The target was a tryptophan synthase beta chain-like PALP domain-containing protein from an unclassified Mesorhizobium, possibly just one domain of it. Its site combined a largely nonpolar helical surface with an exposed beta-strand edge. All structures and binding effects here were computed, and only experiments could confirm them.

Target: MIPIDANTSAKQAKQDMAARLEAEGRRPMILGMGAERALTLASVAYVGAYLELWAQLEALDEPMPTHLYVTSQVSTQAGLQAAAELLGHNVKICGINPMDARNEAYESPDEIAARCRAAADLLGFRLAIDAERINNSTDFVGDDYGKPSAAAQEAAELLARTEGILVDPVYSGKGLSGLVSDIKAGSLRKSDRVVFLHTGGLPAIFSYSSQYPL

Starting 74-residue minibinder: MSRREFLRNSKYLSKSERKLFEKVEKVEEEAEEEAEDDGDDELAAFLSGFSVVPNPSGFRIGGVPILIFVIAAF

Modelled complex:
Amino acid sequence: MIPIDANTSAKQAKQDMAARLEAEGRRPMILGMGAERALTLASVAYVGAYLELWAQLEALDEPMPTHLYVTSQVSTQAGLQAAAELLGHNVKICGINPMDARNEAYESPDEIAARCRAAADLLGFRLAIDAERINNSTDFVGDDYGKPSAAAQEAAELLARTEGILVDPVYSGKGLSGLVSDIKAGSLRKSDRVVFLHTGGLPAIFSYSSQYPL
Amino acid sequence: MSRREFLRNSKYLSKSERKLFEKVEKVEEEAEEEAEDDGDDELAAFLSGFSVVPNPSGFRIGGVPILIFVIAAF
Repeated sequence: MIPIDANTSAKQAKQDMAARLEAEGRRPMILGMGAERALTLASVAYVGAYLELWAQLEALDEPMPTHLYVTSQVSTQAGLQAAAELLGHNVKICGINPMDARNEAYESPDEIAARCRAAADLLGFRLAIDAERINNSTDFVGDDYGKPSAAAQEAAELLARTEGILVDPVYSGKGLSGLVSDIKAGSLRKSDRVVFLHTGGLPAIFSYSSQYPL
Repeated sequence: MSRREFLRNSKYLSKSERKLFEKVEKVEEEAEEEAEDDGDDELAAFLSGFSVVPNPSGFRIGGVPILIFVIAAF
């Protein structure tokens, strides 16, 4: 069941909510179906993304990766994690968070696990997962969310120079800097197989921009 | 080609992966329809498709093999 205000167009209800949130100093969000449902649907889309990734790895005759790295706050990682858990895959989902607890919009691994469960529920499955299963690092935020970090800038420049792939130093570059740091620390070995999922600056649905910041 | 269109025709999914995909497809199609009825074109576009696109040249950092896949919205 999806609660939609039957007395007002969903567009008008979303605009009213965005104006209220903006007046409260919060990031505006315009959603016809409510923020929680929209963010859970974003996670469902990333279950689909996991399946496409898998099908493409098979088509390329590539082995199952040992690790999947992604820049993620909540919904992106939750979808990828839920898919791996529901399928019984051993892939370690490694989320690199561009935001930390200094930001009031920050959500912890408990919320990521809850989103995994909500996405599974929406798909008709029950998933018993807790924060202990969630690997999401805030060590690579740098100065703040929305600002580049030195490590992200260095990683972005390395990737551009060596592979000709562009990442921004504010979002995807922070994810890459986390991957580089884990390699330097010896947490990843030559026997590992890593997929880096570059979100292309397409943020989780919670923060995607529309005509009003979605 | 959207993610859903690609997966509908893919020969590379196991039975369990296809079952999971069918659930995703149903949920996304229903939600996309709801967003379209609400006039939320950006949410509907998000739900209708982004794709996961490989960058086919792998590379190594510190000897660790890395593949990049890119999310592309169309």

The binder's three helices lay against the target's helices, mainly along Arg37 to Ala59, while its third strand paired with target Val194, Phe196 and His198.

## Variant 1: F21V+V70H+I71T

This variant ranked level with the parent sequence and was not kept. In the binder's third strand, His70 still lay against target His198, and Thr71 preserved the backbone hydrogen bond there while trading target Leu197 for Leu202. Val21, in the second helix, sat more firmly on target Leu51 than phenylalanine had.

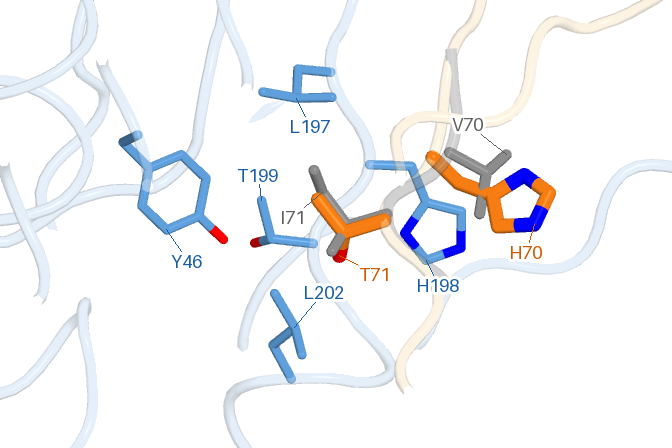
I71T and V70H near target Tyr46, His198 and Thr199, with old side chains gray, new ones orange and target residues blue. Here and below, any dashes link polar atoms that lie close in one sampled model; the discussion ignores those that don't recur across predictions.

## Variant 2: V24A+A31D+F50L

A much weaker binder was predicted. Binder Val24 had covered target Val44, Val47 and Leu123, but alanine only grazed Leu123. Leu50, in the first strand, largely gave up the phenylalanine's seat on target Ala45, Tyr46, Ala49 and Leu202, and Asp31 put a charge against target Leu41. Any of these could have undermined the hydrophobic interface.

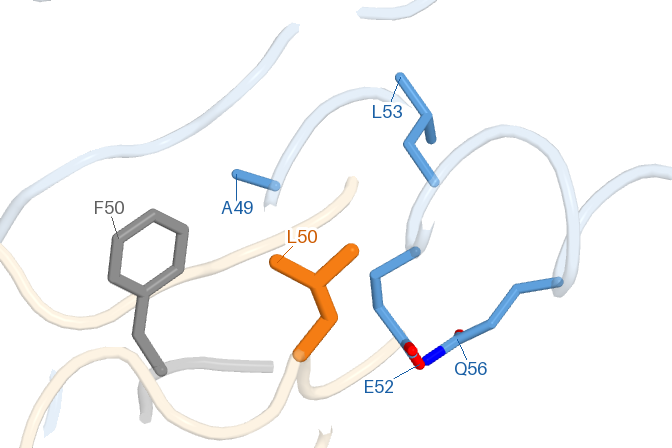
F50L near target Ala49, Glu52 and Leu53, with the old binder overlaid on the new pose.

## Variant 3: Y12F+L43E+F59K

These swaps were expected to hurt. Binder Phe12 retained the tyrosine's contacts. Lys59, in the second strand, formed a salt bridge with target Glu163 but left Leu159, while Glu43, in the third helix, placed a carboxylate against target Met33. The new ion pair may not have repaid the loss of two nonpolar side chains.

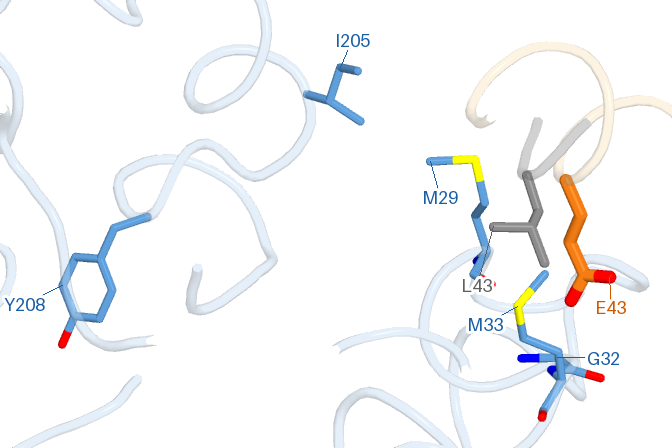
L43E beside target Gly32, Met33 and Ile205.

## Variant 4: E34H+L43M

The ranking hardly moved, and the parent sequence stayed. Binder Glu34, in the second helix, had touched target Met33 and formed a salt bridge with Arg37; histidine did neither. Met43 shifted from target Met33 to Ala38 and Phe206. Either the salt bridge mattered little or the methionine made up for it.

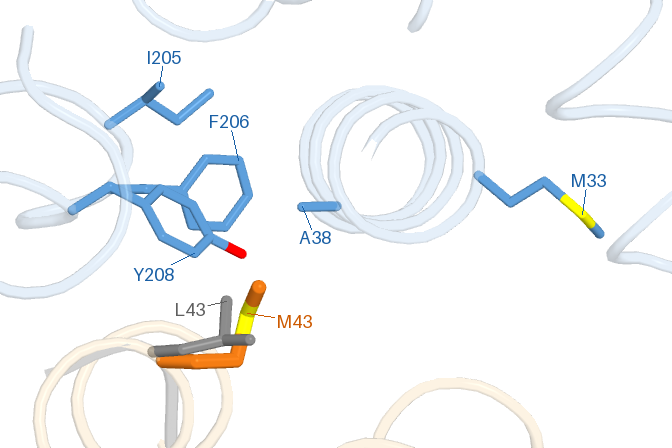
L43M among target Met33, Ala38 and Phe206.

## Variant 5: A45S+F59I+L67Y

This set was predicted to bind about as well as the parent sequence and was not adopted. Binder Tyr67 added a hydrogen bond to target Glu62 while preserving the strand pairing, but Ile59 no longer reached target Leu159. Binder position 45 had no lasting contact before or after. Small gains and losses may have cancelled.

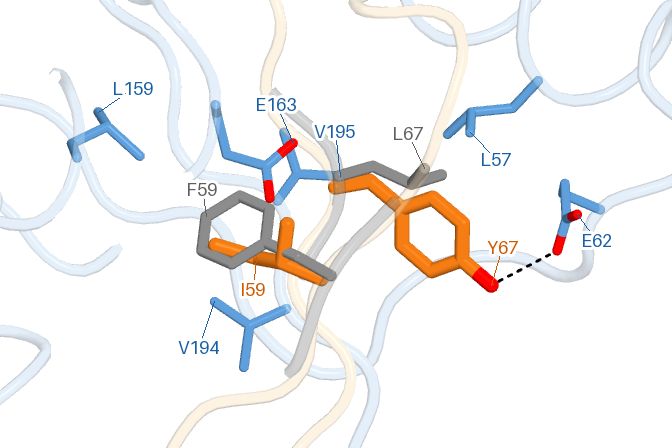
L67Y and F59I with target Glu62, Leu159, Glu163 and Val194.

## Variant 6: Y12R+I66F

The pair was inferior by the score. Binder Tyr12, in the loop after the first helix, had rested on target Ala55, Glu58 and Ala59. Arginine left Ala55 but gained a salt bridge to Asp61 and a hydrogen bond to Glu58's backbone. Phe66 added target Val194 to its Leu179 contact, yet neighboring binder Pro65 lost its backbone hydrogen bond to Val194. The bulkier ring may have disturbed the strand pairing.

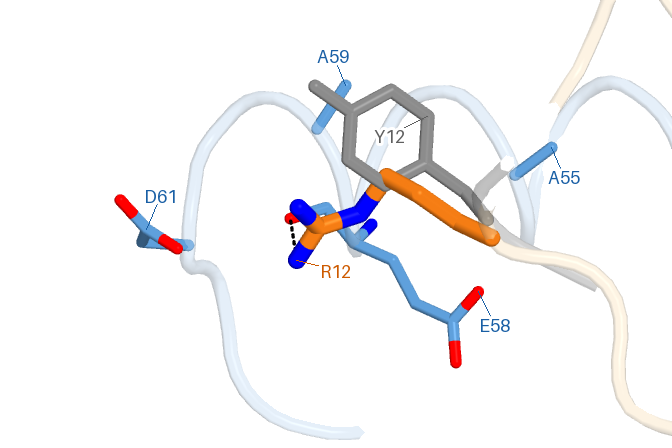
Y12R near target Ala55, Glu58, Ala59 and Asp61.

## Variant 7: R3Y+E34F

This variant ranked worse. Tyr3, in the binder's first helix, touched target Gly48 and Glu52 as arginine had, but offered no positive charge near that glutamate. Phe34 lost both target Met33 and the Arg37 salt bridge. Since variant 4 had tolerated that loss, the bridge alone was an unconvincing explanation.

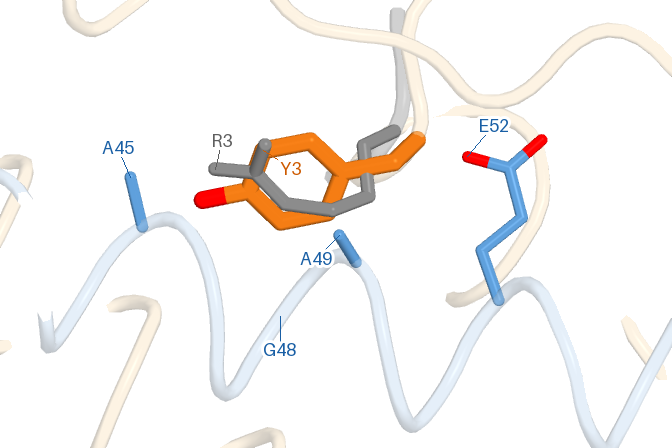
R3Y beside target Gly48 and Glu52.

## Variant 8: F6Y+L43F

These swaps were predicted to bind better, and the variant became the parent sequence. Binder Leu43 had rested on target Met33, whereas phenylalanine also reached Ala38 and Leu41. Tyr6, in the first helix, kept target Glu52 and Gln56 but lost Ala55, and binder Arg3 picked up Ala49. Fuller coverage of a nonpolar patch by Phe43 was a plausible cause, though neither swap was tested alone.

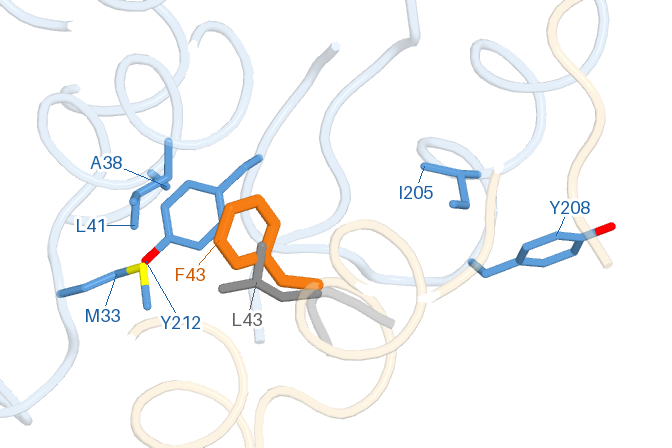
L43F with target Met33, Ala38 and Leu41.

## Variant 9: R3H+L67I+V70G

The result ranked below the new parent sequence. Binder His3 missed target Ala49, and Gly70 only brushed His198, which valine had lain against. Ile67 preserved the leucine's contacts. Glycine generally favors strands less than valine does, so it may have loosened this segment, while histidine largely removed the charge near target Glu52.

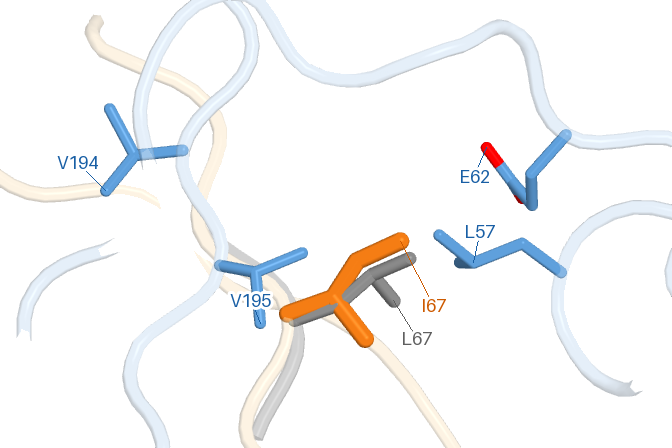
L67I near target Glu62, Val194 and Val195.

## Variant 10: Y12W+E42S+F46Y

Weaker binding was expected here. Binder Phe46, in the third helix, had contacted target Ala42, Ala45 and Leu202; tyrosine held only Ala42, and binder Phe50 lost target Ala49. Trp12 kept the tyrosine's partners, and position 42 had no persistent ones either way. The added hydroxyl at 46 perhaps fitted this nonpolar surface poorly.

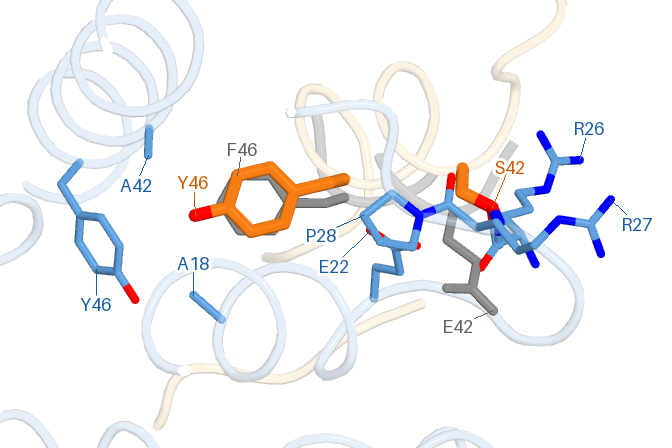
F46Y and E42S near target Arg26, Ala42 and Tyr46.

## Variant 11: L20S+E34Y+F59M

This combination was far inferior by the score. Binder Leu20, in the second helix, had nestled among target Val47, Leu51, Leu87 and Phe125, but serine reached only Phe125. Tyr34 traded the Arg37 salt bridge for target Met29, and Met59 lost target Leu159. The binder also shifted, taking Tyr6 off target Glu52 and Gln56. Earlier variants had tolerated similar losses at 34 and 59, making the emptied hydrophobic pocket the leading suspect.

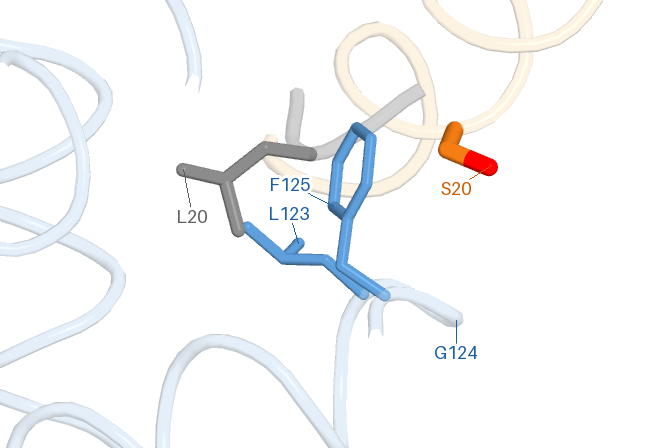
L20S near target Leu123 and Phe125, with the old binder superimposed on the new pose.

## Variant 12: Y12W+L13A+I71L

These swaps were expected to hurt greatly. Binder Ala13 lost the leucine's contact with target Ala55. Trp12 now only skimmed Ala55, although it had kept all three partners in variant 10, so Leu13 may have helped position the loop. In the third strand, Leu71 lost target Leu197, a loss tolerated in variant 1.

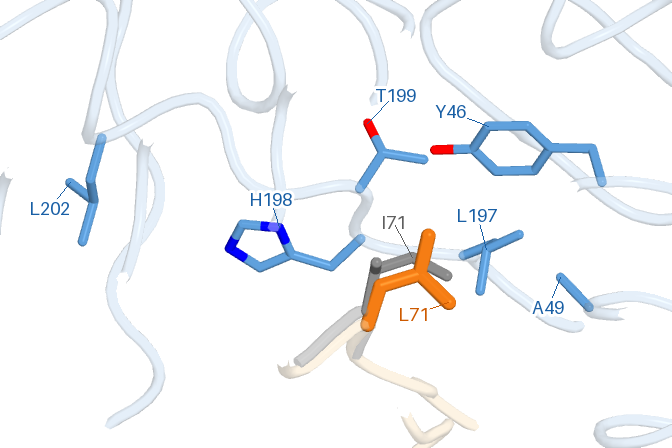
I71L among target Tyr46, Leu197, His198 and Thr199.

## Variant 13: D38E+V52I+V53D

This variant was expected to be a stronger binder and became the parent sequence. Ile52, in the binder's first strand, retained the valine's contacts and backbone hydrogen bonds while extending its packing to target Gln56 and Leu197. Glu38 and Asp53 remained marginal to the interface. Nearby, binder Pro56 and Phe69 gained target Leu60, though some contacts with Gln56 and Ile165 disappeared. Isoleucine's extra carbon may have filled spare room, but its contribution was not isolated.

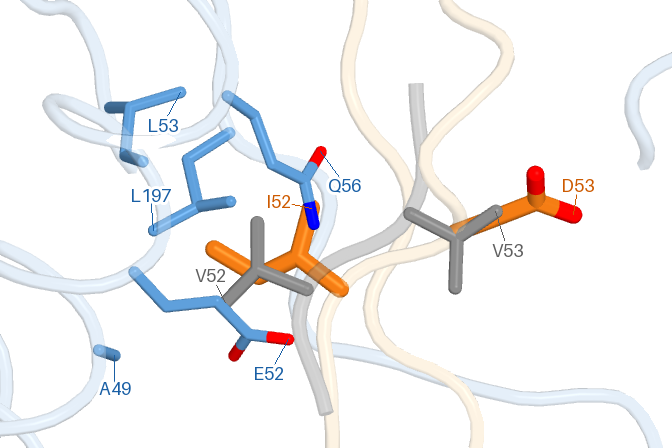
V52I and V53D near target Glu52, Leu53, Gln56 and Leu197.

## Variant 14: L47Q+I68L+V70P

The prediction was for worse binding. In the binder's third strand, Leu68 exchanged target Leu159 for His198, and Pro70 scarcely met His198. Gln47, in the third helix, made only glancing contact, as leucine had. Proline lacks a backbone NH and may have distorted the strand; like the earlier glycine, it suits a sheet less well than valine or histidine.

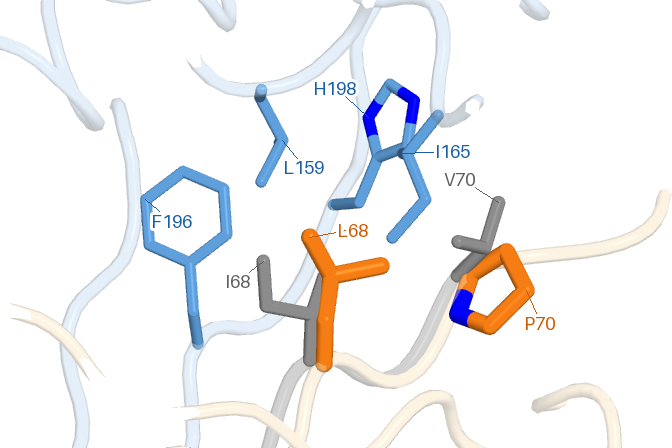
I68L and V70P beside target Leu159, Phe196 and His198.

## Variant 15: E17Y+E34I+L67Y

This variant ranked far worse. Tyr17, in the binder's second helix, kept target Leu51 but traded Leu87 for Trp54 and Ala55. Binder Arg3 gained a salt bridge with target Glu52 yet left Gly48 and Ala49, and Tyr6 left Glu52. Ile34 lost the Arg37 salt bridge, while Tyr67 again hydrogen-bonded to target Glu62. The ring at 17 may have crowded the first helix, but the contacts did not clearly explain so large a drop.

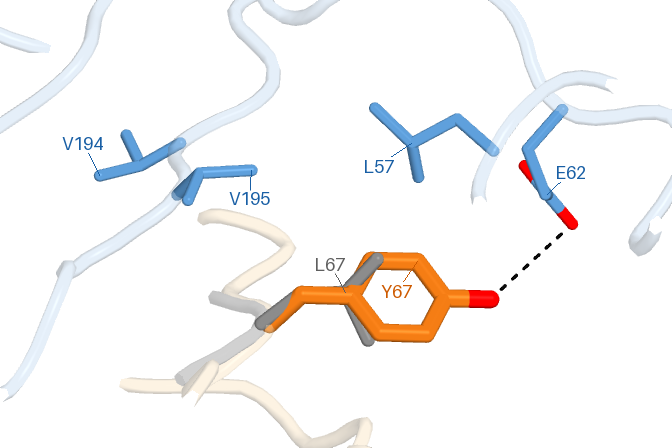
L67Y near target Leu57, Glu62 and Val194.

## What this target wants from a binder

The best design overall was variant 13, which differed from the start by F6Y+D38E+L43F+V52I+V53D and had a confidently predicted interface.

Final sequence: MSRREYLRNSKYLSKSERKLFEKVEKVEEEAEEEAEDEGDDEFAAFLSGFSIDPNPSGFRIGGVPILIFVIAAF

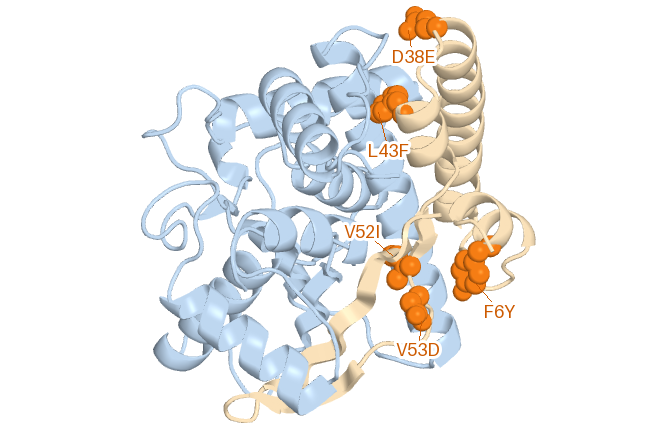
The final complex, with the target pale blue, the binder pale orange and side chains changed from the start as orange spheres.

Because swaps always came in groups, preferences at single positions remained inferences. The predictions favored broad hydrophobic coverage of the target's helices: binder Leu20 and Val24 around target Val47, Phe46 and Phe50 around Ala45, Phe43 across Met33, Ala38 and Leu41, and Ile52 between Leu53 and Leu197. They also favored retaining binder Tyr12 and Leu13 over target Ala55, Arg3 near Glu52, and Glu17 beside Leu51.

Along the target's strand edge, the preferred designs kept backbone hydrogen bonds from binder Pro65, Leu67, Phe69 and Ile71, with a strand-compatible residue at 70. Some side-chain variation appeared tolerable at binder positions 34, 59, 67 and 71.

The predictions argued against shrinking binder residues 13, 20, 24 or 50, putting charges against nonpolar patches at 31 or 43, adding bulk at 17 or 66, introducing a hydroxyl at 46, and placing glycine or proline at 70. New salt bridges never rescued a variant that had given up packing.